Q: A tryptophan on a strand, with a stretch of greasy helix nearby, marks this site on a SnoaL-like domain-containing protein from Tilletia.

The target sequence: MASTIGATSFSALSPRTSTLIQEAQALFQAKFDPAIFARHWNPNPTFVDPIAYATGMREVMAQWKGMTVFSESKTLEWKLTKDEPDRIEWEQKQFYKTALFSKTMESTVVLELDSEGRIKHFEDRWNHKPISNGITYPLRRLNALVMPFLTRPPPPSSL

The starting binder, a minibinder of 86 residues: DDDDDDDDDELRAILAAQYRLFAEQFGGDEETFRKIFGDLAEDISPEDLLEVLKEFYKEFGPPDKDPDSFTTEELLALFKEFVKKQ

Co-folded model of the target and the binder:
Amino acid sequence: MASTIGATSFSALSPRTSTLIQEAQALFQAKFDPAIFARHWNPNPTFVDPIAYATGMREVMAQWKGMTVFSESKTLEWKLTKDEPDRIEWEQKQFYKTALFSKTMESTVVLELDSEGRIKHFEDRWNHKPISNGITYPLRRLNALVMPFLTRPPPPSSL
Amino acid sequence: DDDDDDDDDELRAILAAQYRLFAEQFGGDEETFRKIFGDLAEDISPEDLLEVLKEFYKEFGPPDKDPDSFTTEELLALFKEFVKKQ
Repeated sequence: MASTIGATSFSALSPRTSTLIQEAQALFQAKFDPAIFARHWNPNPTFVDPIAYATGMREVMAQWKGMTVFSESKTLEWKLTKDEPDRIEWEQKQFYKTALFSKTMESTVVLELDSEGRIKHFEDRWNHKPISNGITYPLRRLNALVMPFLTRPPPPSSL
Repeated sequence: DDDDDDDDDELRAILAAQYRLFAEQFGGDEETFRKIFGDLAEDISPEDLLEVLKEFYKEFGPPDKDPDSFTTEELLALFKEFVKKQ
């Protein structure tokens, strides 16, 4: 049995895994596209990182649309670390730039998939650290509650 | 006080906690994130802010109080006390 673990190119991946990672990279690169959510996200998803805990499609789309504040957002490197029917993981280096600063963030990205292969939970573990729901959790929920009013994503019913 | 600028000050305080968390977790500083996101934040209406605060209170407020019974000023005061404990 050949393993795709450690892959750094899409040609080594199944069509499913290749598509999901490419669509995630588009979102990380601030190329917001509501069709991505219609095609391959569960209608009641979650998205988490160290500053946000988004629940439901409106909050999740708002988080990704917020990426458009960066003048440049670019995936520099990635490597597949897990590819299972219900779970895909990869490591990446993501370059973020504004007029005020730039930063490269290393992270582990985790997708949990539902029985139809759609993303039900998306996790961006900055610095490869597991996400804690400790004392920062209320502020992370507040971020997710505010962001839809900042970014005004398309309504979920339009998907 | 009927000065409309007070609403902007309250929104600014709420968002400052967000920018501080972003700086702590992502790197950089609070002022940088205020500048990055500040133009977006100017579109938040008082009605939107009230909705956010009510939803926040439903999740984190005392269970013996109805969030719909609070005014915007009361919700902001509760939020400010929450932020002080951070």

How do the two fit together?

A: Binder helices 1 and 2 meet the strands and loops around the target's Trp126, while helices 3 and 4 lie against its helical stretch from Tyr137 to Phe149. Every structure and binding effect here is a model's prediction, untested by experiment. Each mutant is compared with the parent sequence, the best binder so far, and substitutions always refer to the binder.

Q: What does Thr32Glu do, in helix 2?

A: Predicted affinity is about unchanged, so the parent sequence stays. Glutamate rests against the target's Leu100 and Phe101 as threonine does, perhaps using its carbon stem while the charge faces water.

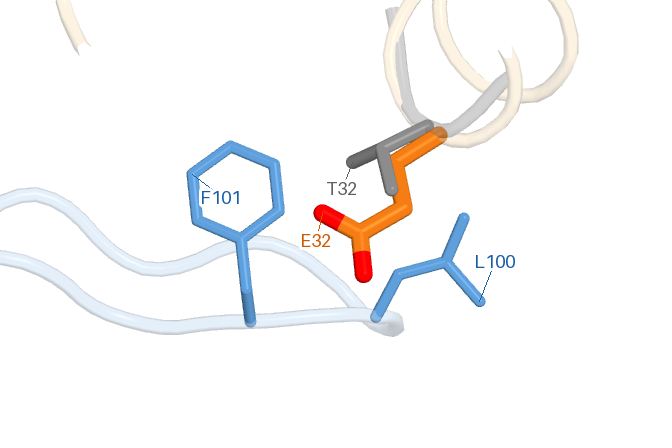
Thr32Glu beside target Leu100 and Phe101, with the old side chain gray, the new one orange and target residues blue. Each close-up shows one of several predicted models, with close polar atoms joined by dashes; the text goes by what most predictions agree on, which may be fewer bonds.

Q: And Phe56Val, in helix 3?

A: It is expected to hurt, and is dropped. The phenylalanine ring spans the target's Pro138, Leu142 and Leu145, whereas valine reaches only Leu145. Binder Gln86 picks up Pro138, but the smaller side chain probably leaves this hydrophobic patch underfilled.

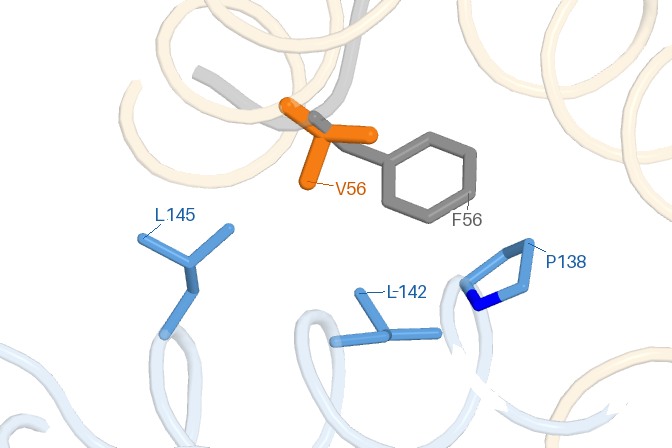
Phe56Val with target Pro138, Leu142 and Leu145.

Q: What about Phe26His in helix 1 with Leu40Ile in helix 2?

A: This mutant is far less likely to bind, by the model, and is discarded. In the parent sequence, Phe26 nestles among the target's Tyr96, Phe101, Lys103, Met105 and Trp126, with a backbone hydrogen bond to Lys103, and Leu40 touches target Leu150. The mutant has no reliable placement. A more polar ring may suit that pocket poorly, but the two substitutions cannot be separated.

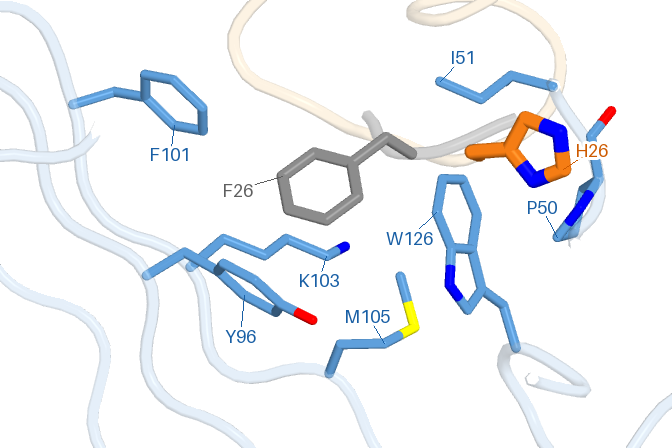
Phe26His, overlaid on the parent sequence's pose, near target Tyr96, Phe101 and Trp126.

Q: How does Phe26Pro fare by itself?

A: Predicted affinity decreases sharply, so Phe26 stays. The model cannot settle on a bound arrangement. Proline removes the aromatic ring from the pocket and lacks the amide hydrogen a helix uses, so both packing and backbone shape may suffer.

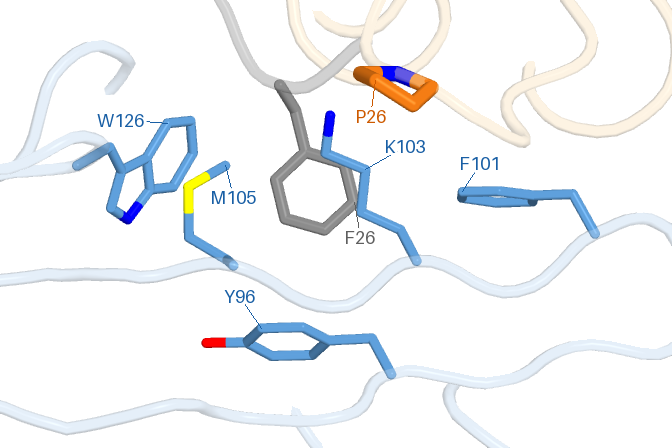
Phe26Pro, overlaid on the parent sequence's pose, near target Tyr96, Lys103 and Trp126.

Q: Suppose helix 3 takes Glu51Gln and Glu59Gly together?

A: The pair badly underperforms in silico and is rejected. Gln51 still leans on the target's Phe149, but Gly59 gives up both packing and a salt bridge with target Arg141. That loss, along with glycine's tendency to loosen helices, is a plausible cause, though neither substitution is tested alone.

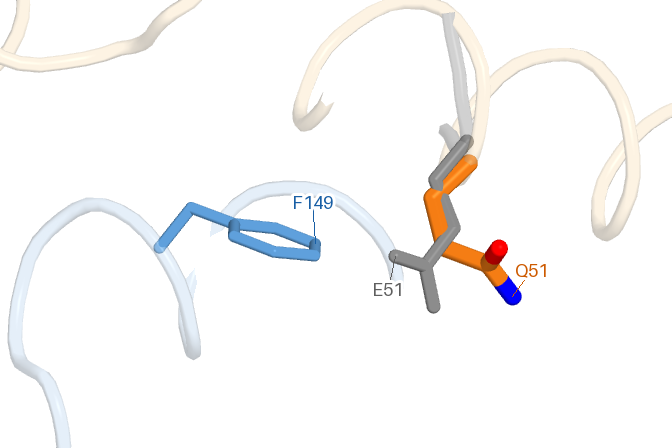
Glu51Gln beside target Phe149.

Q: What comes of Phe82Tyr, in helix 4?

A: The mutant performs much like the parent sequence in silico and is not adopted. Tyrosine keeps the contact with target Pro138 and loses the one with Leu139, apparently at little cost.

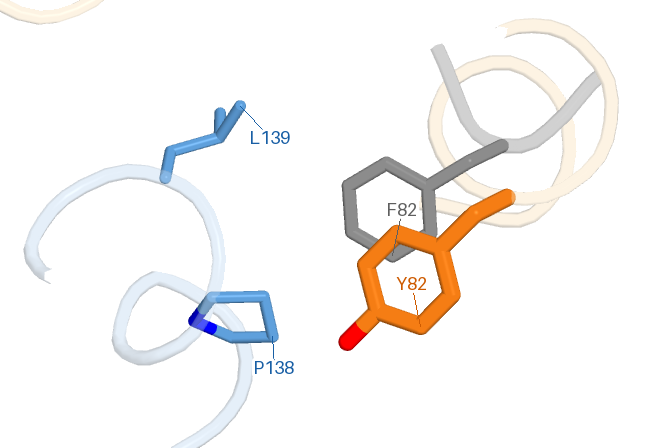
Phe82Tyr with target Pro138 and Leu139.

Q: And Gln18Leu, in helix 1?

A: Predicted affinity increases, and this becomes the parent sequence. Glutamine hydrogen-bonds to the target backbone at Leu139 and Asn143 and packs against Leu142 and Asn143. Leucine gives up the hydrogen bonding, keeps the packing and adds target Val146. Binder Leu21, Phe22 and Phe26 also gain the target's Arg140, Asn143 and Phe70, respectively. In such greasy surroundings, a nonpolar side chain seems worth more than an amide that must shed its water.

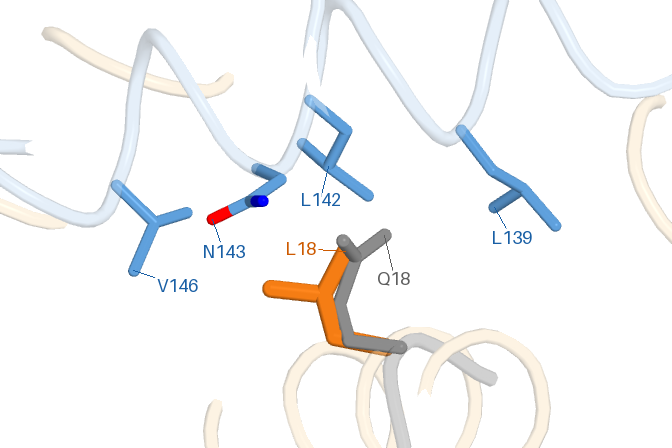
Gln18Leu with target Leu139, Leu142, Asn143 and Val146.

Q: What happens with Leu21Glu and Phe26Tyr, both in helix 1?

A: They are expected to hurt greatly, and neither is kept. Leu21 lies against the target's Ile51, Thr136, Leu139 and Arg140, but glutamate finds no lasting partner. The binder shifts, and Tyr26 sits outside the pocket, against target Pro50 and hydrogen-bonded to Thr136. Burying either the new charge or the new hydroxyl could be the trouble.

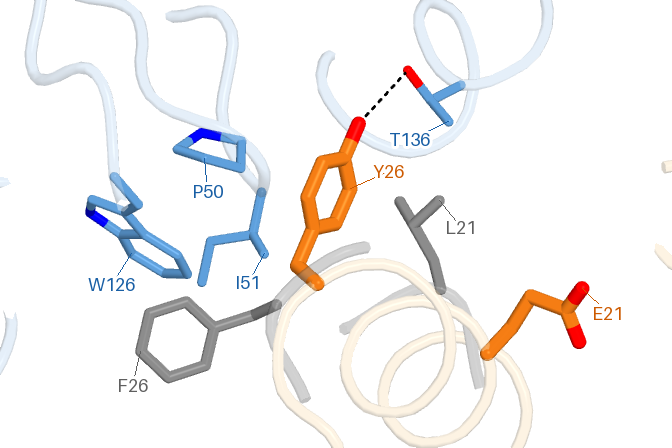
Phe26Tyr and Leu21Glu near target Pro50, Ile51, Trp126 and Thr136, with the old binder overlaid on the new pose.

Q: How about Phe26Trp with Lys35Leu?

A: By the model, binding is about as likely as before, so the parent sequence stands. Tryptophan retains the pocket contacts, apart from target Phe70, and the backbone bond to Lys103. Leu35, in helix 2, touches target Leu100 as lysine does. The pocket appears to accept a larger, mostly nonpolar ring.

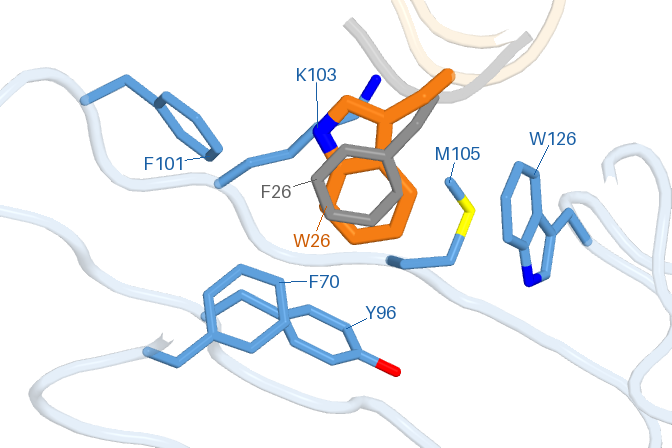
Phe26Trp among target Phe70, Tyr96, Phe101, Lys103, Met105 and Trp126.

Q: And Ile44Thr, in a loop, with Phe82Ile?

A: Predicted affinity holds steady, and the pair is left behind. Threonine only grazes the target's Phe149 and Leu150, where isoleucine packs, and Ile82 preserves the contact with target Pro138. Position 82 evidently does not need a ring.

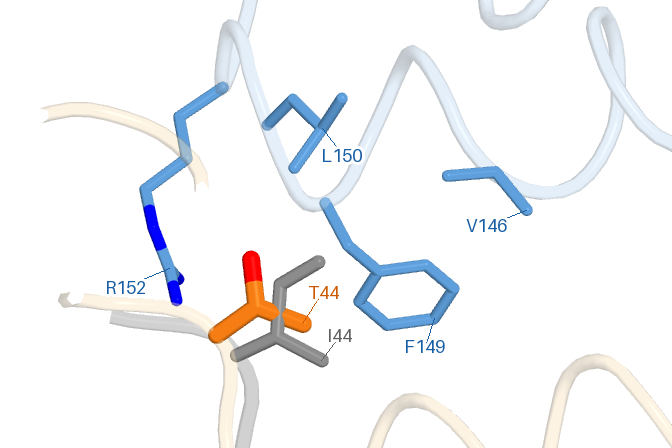
Ile44Thr near target Val146, Phe149, Leu150 and Arg152.

Q: Does Ile36Leu, in helix 2, change anything?

A: It is expected to make little difference, so Ile36 remains. Both isomers cover the target's Val69 and Thr98, suggesting that the branch position matters little, although binder Lys35 slips off target Leu100.

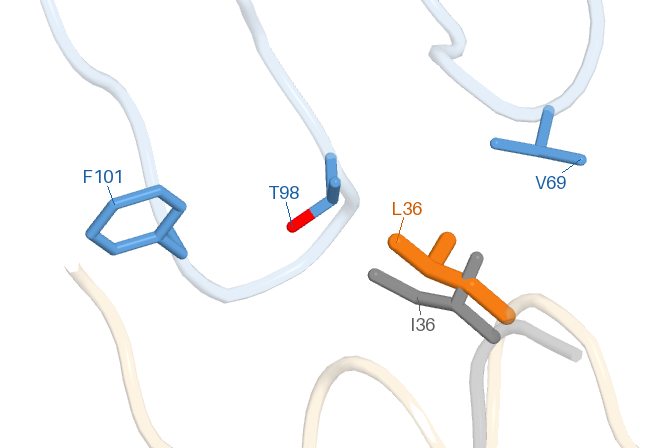
Ile36Leu with target Val69, Thr98 and Phe101.

Q: What of Ala17Thr in helix 1 with Leu40Trp in helix 2?

A: This mutant outperforms the parent sequence in silico and replaces it. Ala17 merely brushes target Leu139, and threonine brushes Leu142 as well. Leu40 packs only against target Leu150, while tryptophan extends to Gly66, Val69 and Thr151 too. Its broad ring covering more surface is the likelier explanation, but the pair shares the credit. Elsewhere, binder Phe82 and Gln86 regain target Leu139, while binder Leu21 loses target Thr136 and Arg140.

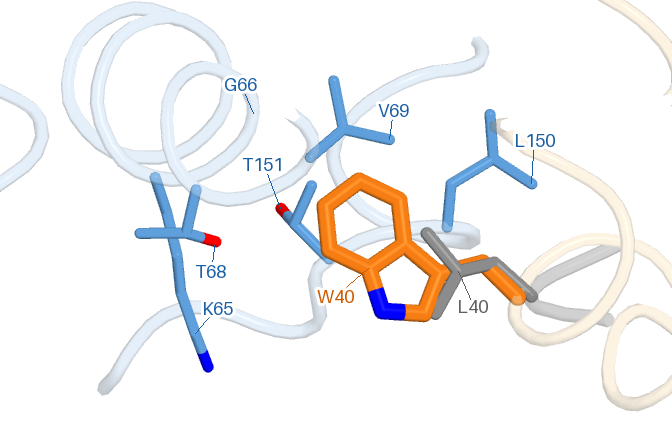
Leu40Trp with target Gly66, Val69, Leu150 and Thr151.

Q: What follows from Phe26Asp with Glu55Phe?

A: Predicted affinity decreases steeply, and both are dropped. Aspartate holds no stable contact in place of the ring, the binder shifts, and helix 1 loses packing with the target's Ile51, Leu142 and Asn143. Phe55, in helix 3, meets target Leu145 just as glutamate does. Suspicion falls on the small charged residue, which is ill suited to an aromatic pocket.

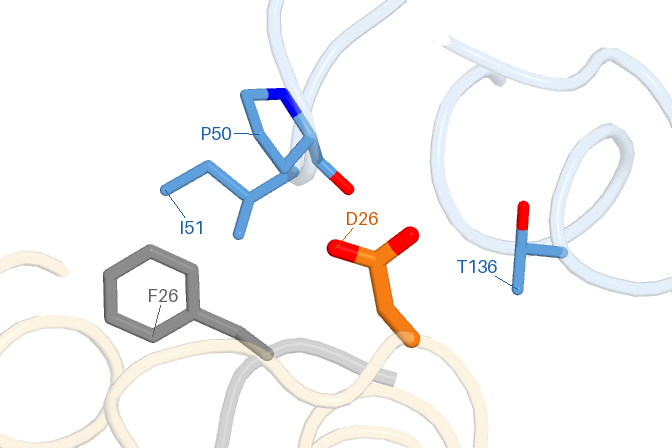
Phe26Asp near target Pro50, Ile51 and Thr136, with the old binder overlaid on the new pose.

Q: And Phe26Val with Ala41Phe?

A: The model finds this mutant much less likely to bind, so it is set aside. Valine leaves the pocket largely empty, only skimming target Trp126. Phe41, in helix 2, packs on target Leu150, which alanine hardly reaches, but binder Phe33 and Phe37 lose the target's Phe101 and Met147. Valine is probably too short, though crowding by Phe41 may contribute.

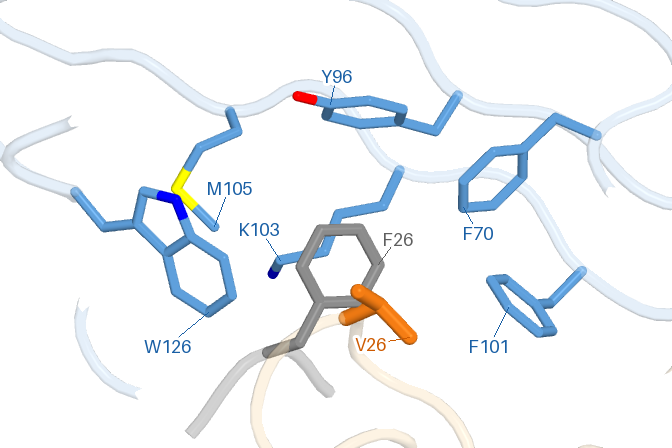
Phe26Val among target Phe70, Tyr96, Phe101 and Trp126.

Q: What does Gln86Arg do at the binder's C-terminus?

A: It underperforms in silico, so glutamine stays. Gln86 rests on target Leu139, whereas arginine makes only glancing contact with Ile135 and Pro138. Binder Phe82 loses Leu139 too, so the long charged side chain may unsettle packing around that leucine.

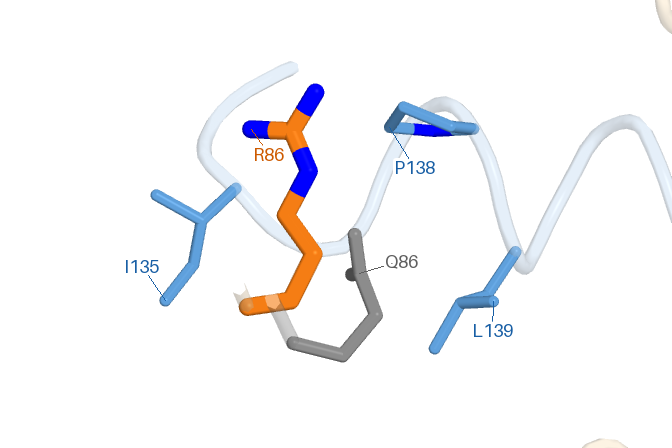
Gln86Arg near target Ile135, Pro138 and Leu139.

Q: And Lys85Ser, in helix 4?

A: Predicted affinity barely moves, and the parent sequence is retained. Neither lysine nor serine keeps in touch with the target, which fits the lack of effect.

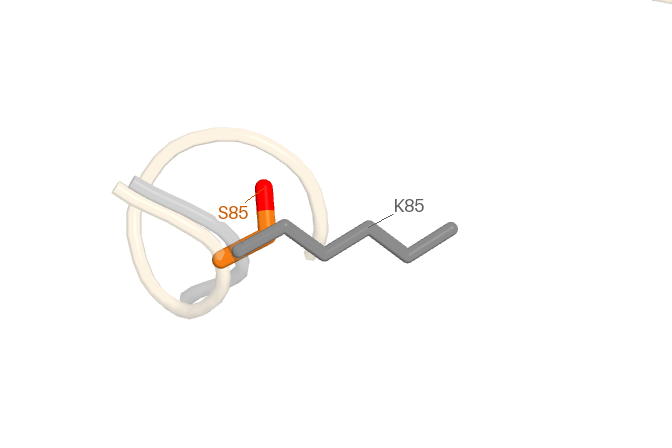
Lys85Ser, with no target residue close enough to draw.

Q: How does Val52Tyr, in helix 3, turn out?

A: It is expected to hurt severely and is rejected. Tyrosine touches the same target residues as valine, namely Leu145, Val146 and Phe149, so its own contacts do not explain the result. Binder Ile14, Phe37 and Glu55 lose contacts while others gain some, hinting that the bulky ring disturbs a snug fit.

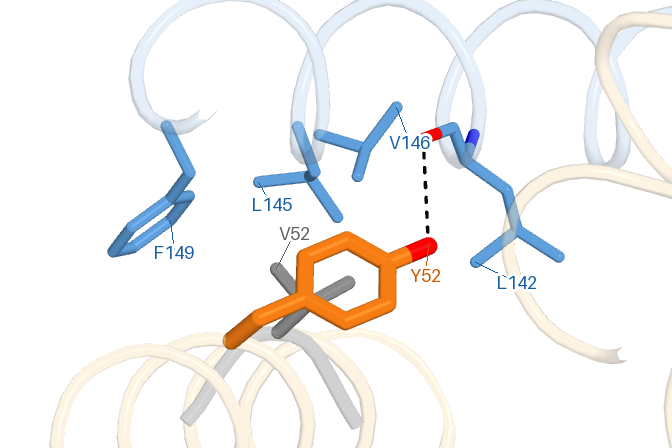
Val52Tyr with target Leu142, Leu145, Val146 and Phe149.

Q: What about Asp48Val in helix 3 with Phe79Leu in helix 4?

A: Predicted affinity decreases greatly, so neither is carried forward. Valine still touches target Phe149 but cannot form aspartate's salt bridge with Arg152. Leucine scarcely reaches target Leu142, which Phe79 packs against. Either loss could be responsible, or both.

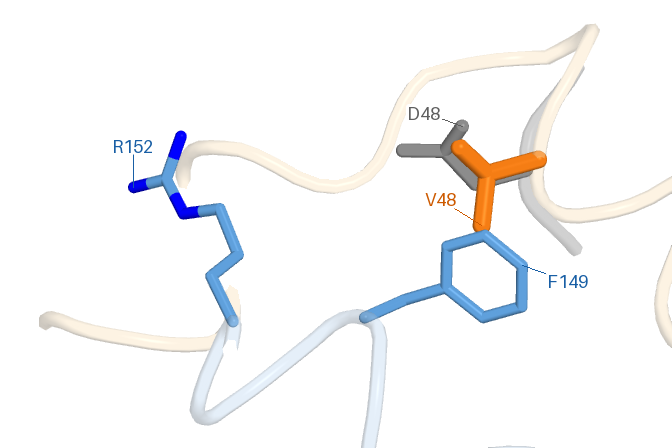
Asp48Val with target Phe149 and Arg152.

Q: Which design comes out best overall?

A: The one carrying Ala17Thr, Gln18Leu and Leu40Trp. It far outperforms the starting binder in silico, and its interface is modelled with confidence.

Its sequence: DDDDDDDDDELRAILATLYRLFAEQFGGDEETFRKIFGDWAEDISPEDLLEVLKEFYKEFGPPDKDPDSFTTEELLALFKEFVKKQ

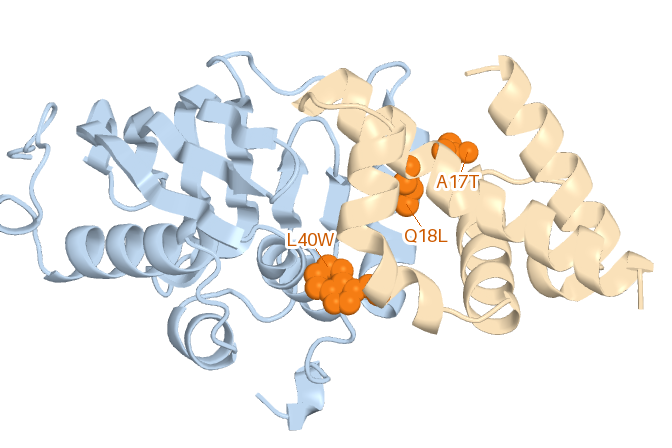
The whole final complex, with the target pale blue, the binder pale orange and side chains that differ from the start as orange spheres.

Q: So what does this target want from a binder?

A: The predictions favor hydrophobic side chains sized to their sites. Binder position 26 wants a large, mostly nonpolar ring, phenylalanine or tryptophan, in the pocket by target Trp126. Along the target's helical stretch, they favor leucine at binder position 18, phenylalanine at 56 and a compact valine at 52. Trp40, introduced alongside Thr17, bridges the target's Val69 and Leu150.

Paired substitutions suggest, less firmly, keeping binder Leu21 and Phe79, as well as Asp48 and Glu59 opposite the target's Arg152 and Arg141. Binder positions 32, 35, 36, 44, 82 and 85 tolerate the replacements tried. The predictions argue against proline at 26, and probably small or more polar residues there too, and against shrinking 56, tyrosine at 52 and arginine at 86.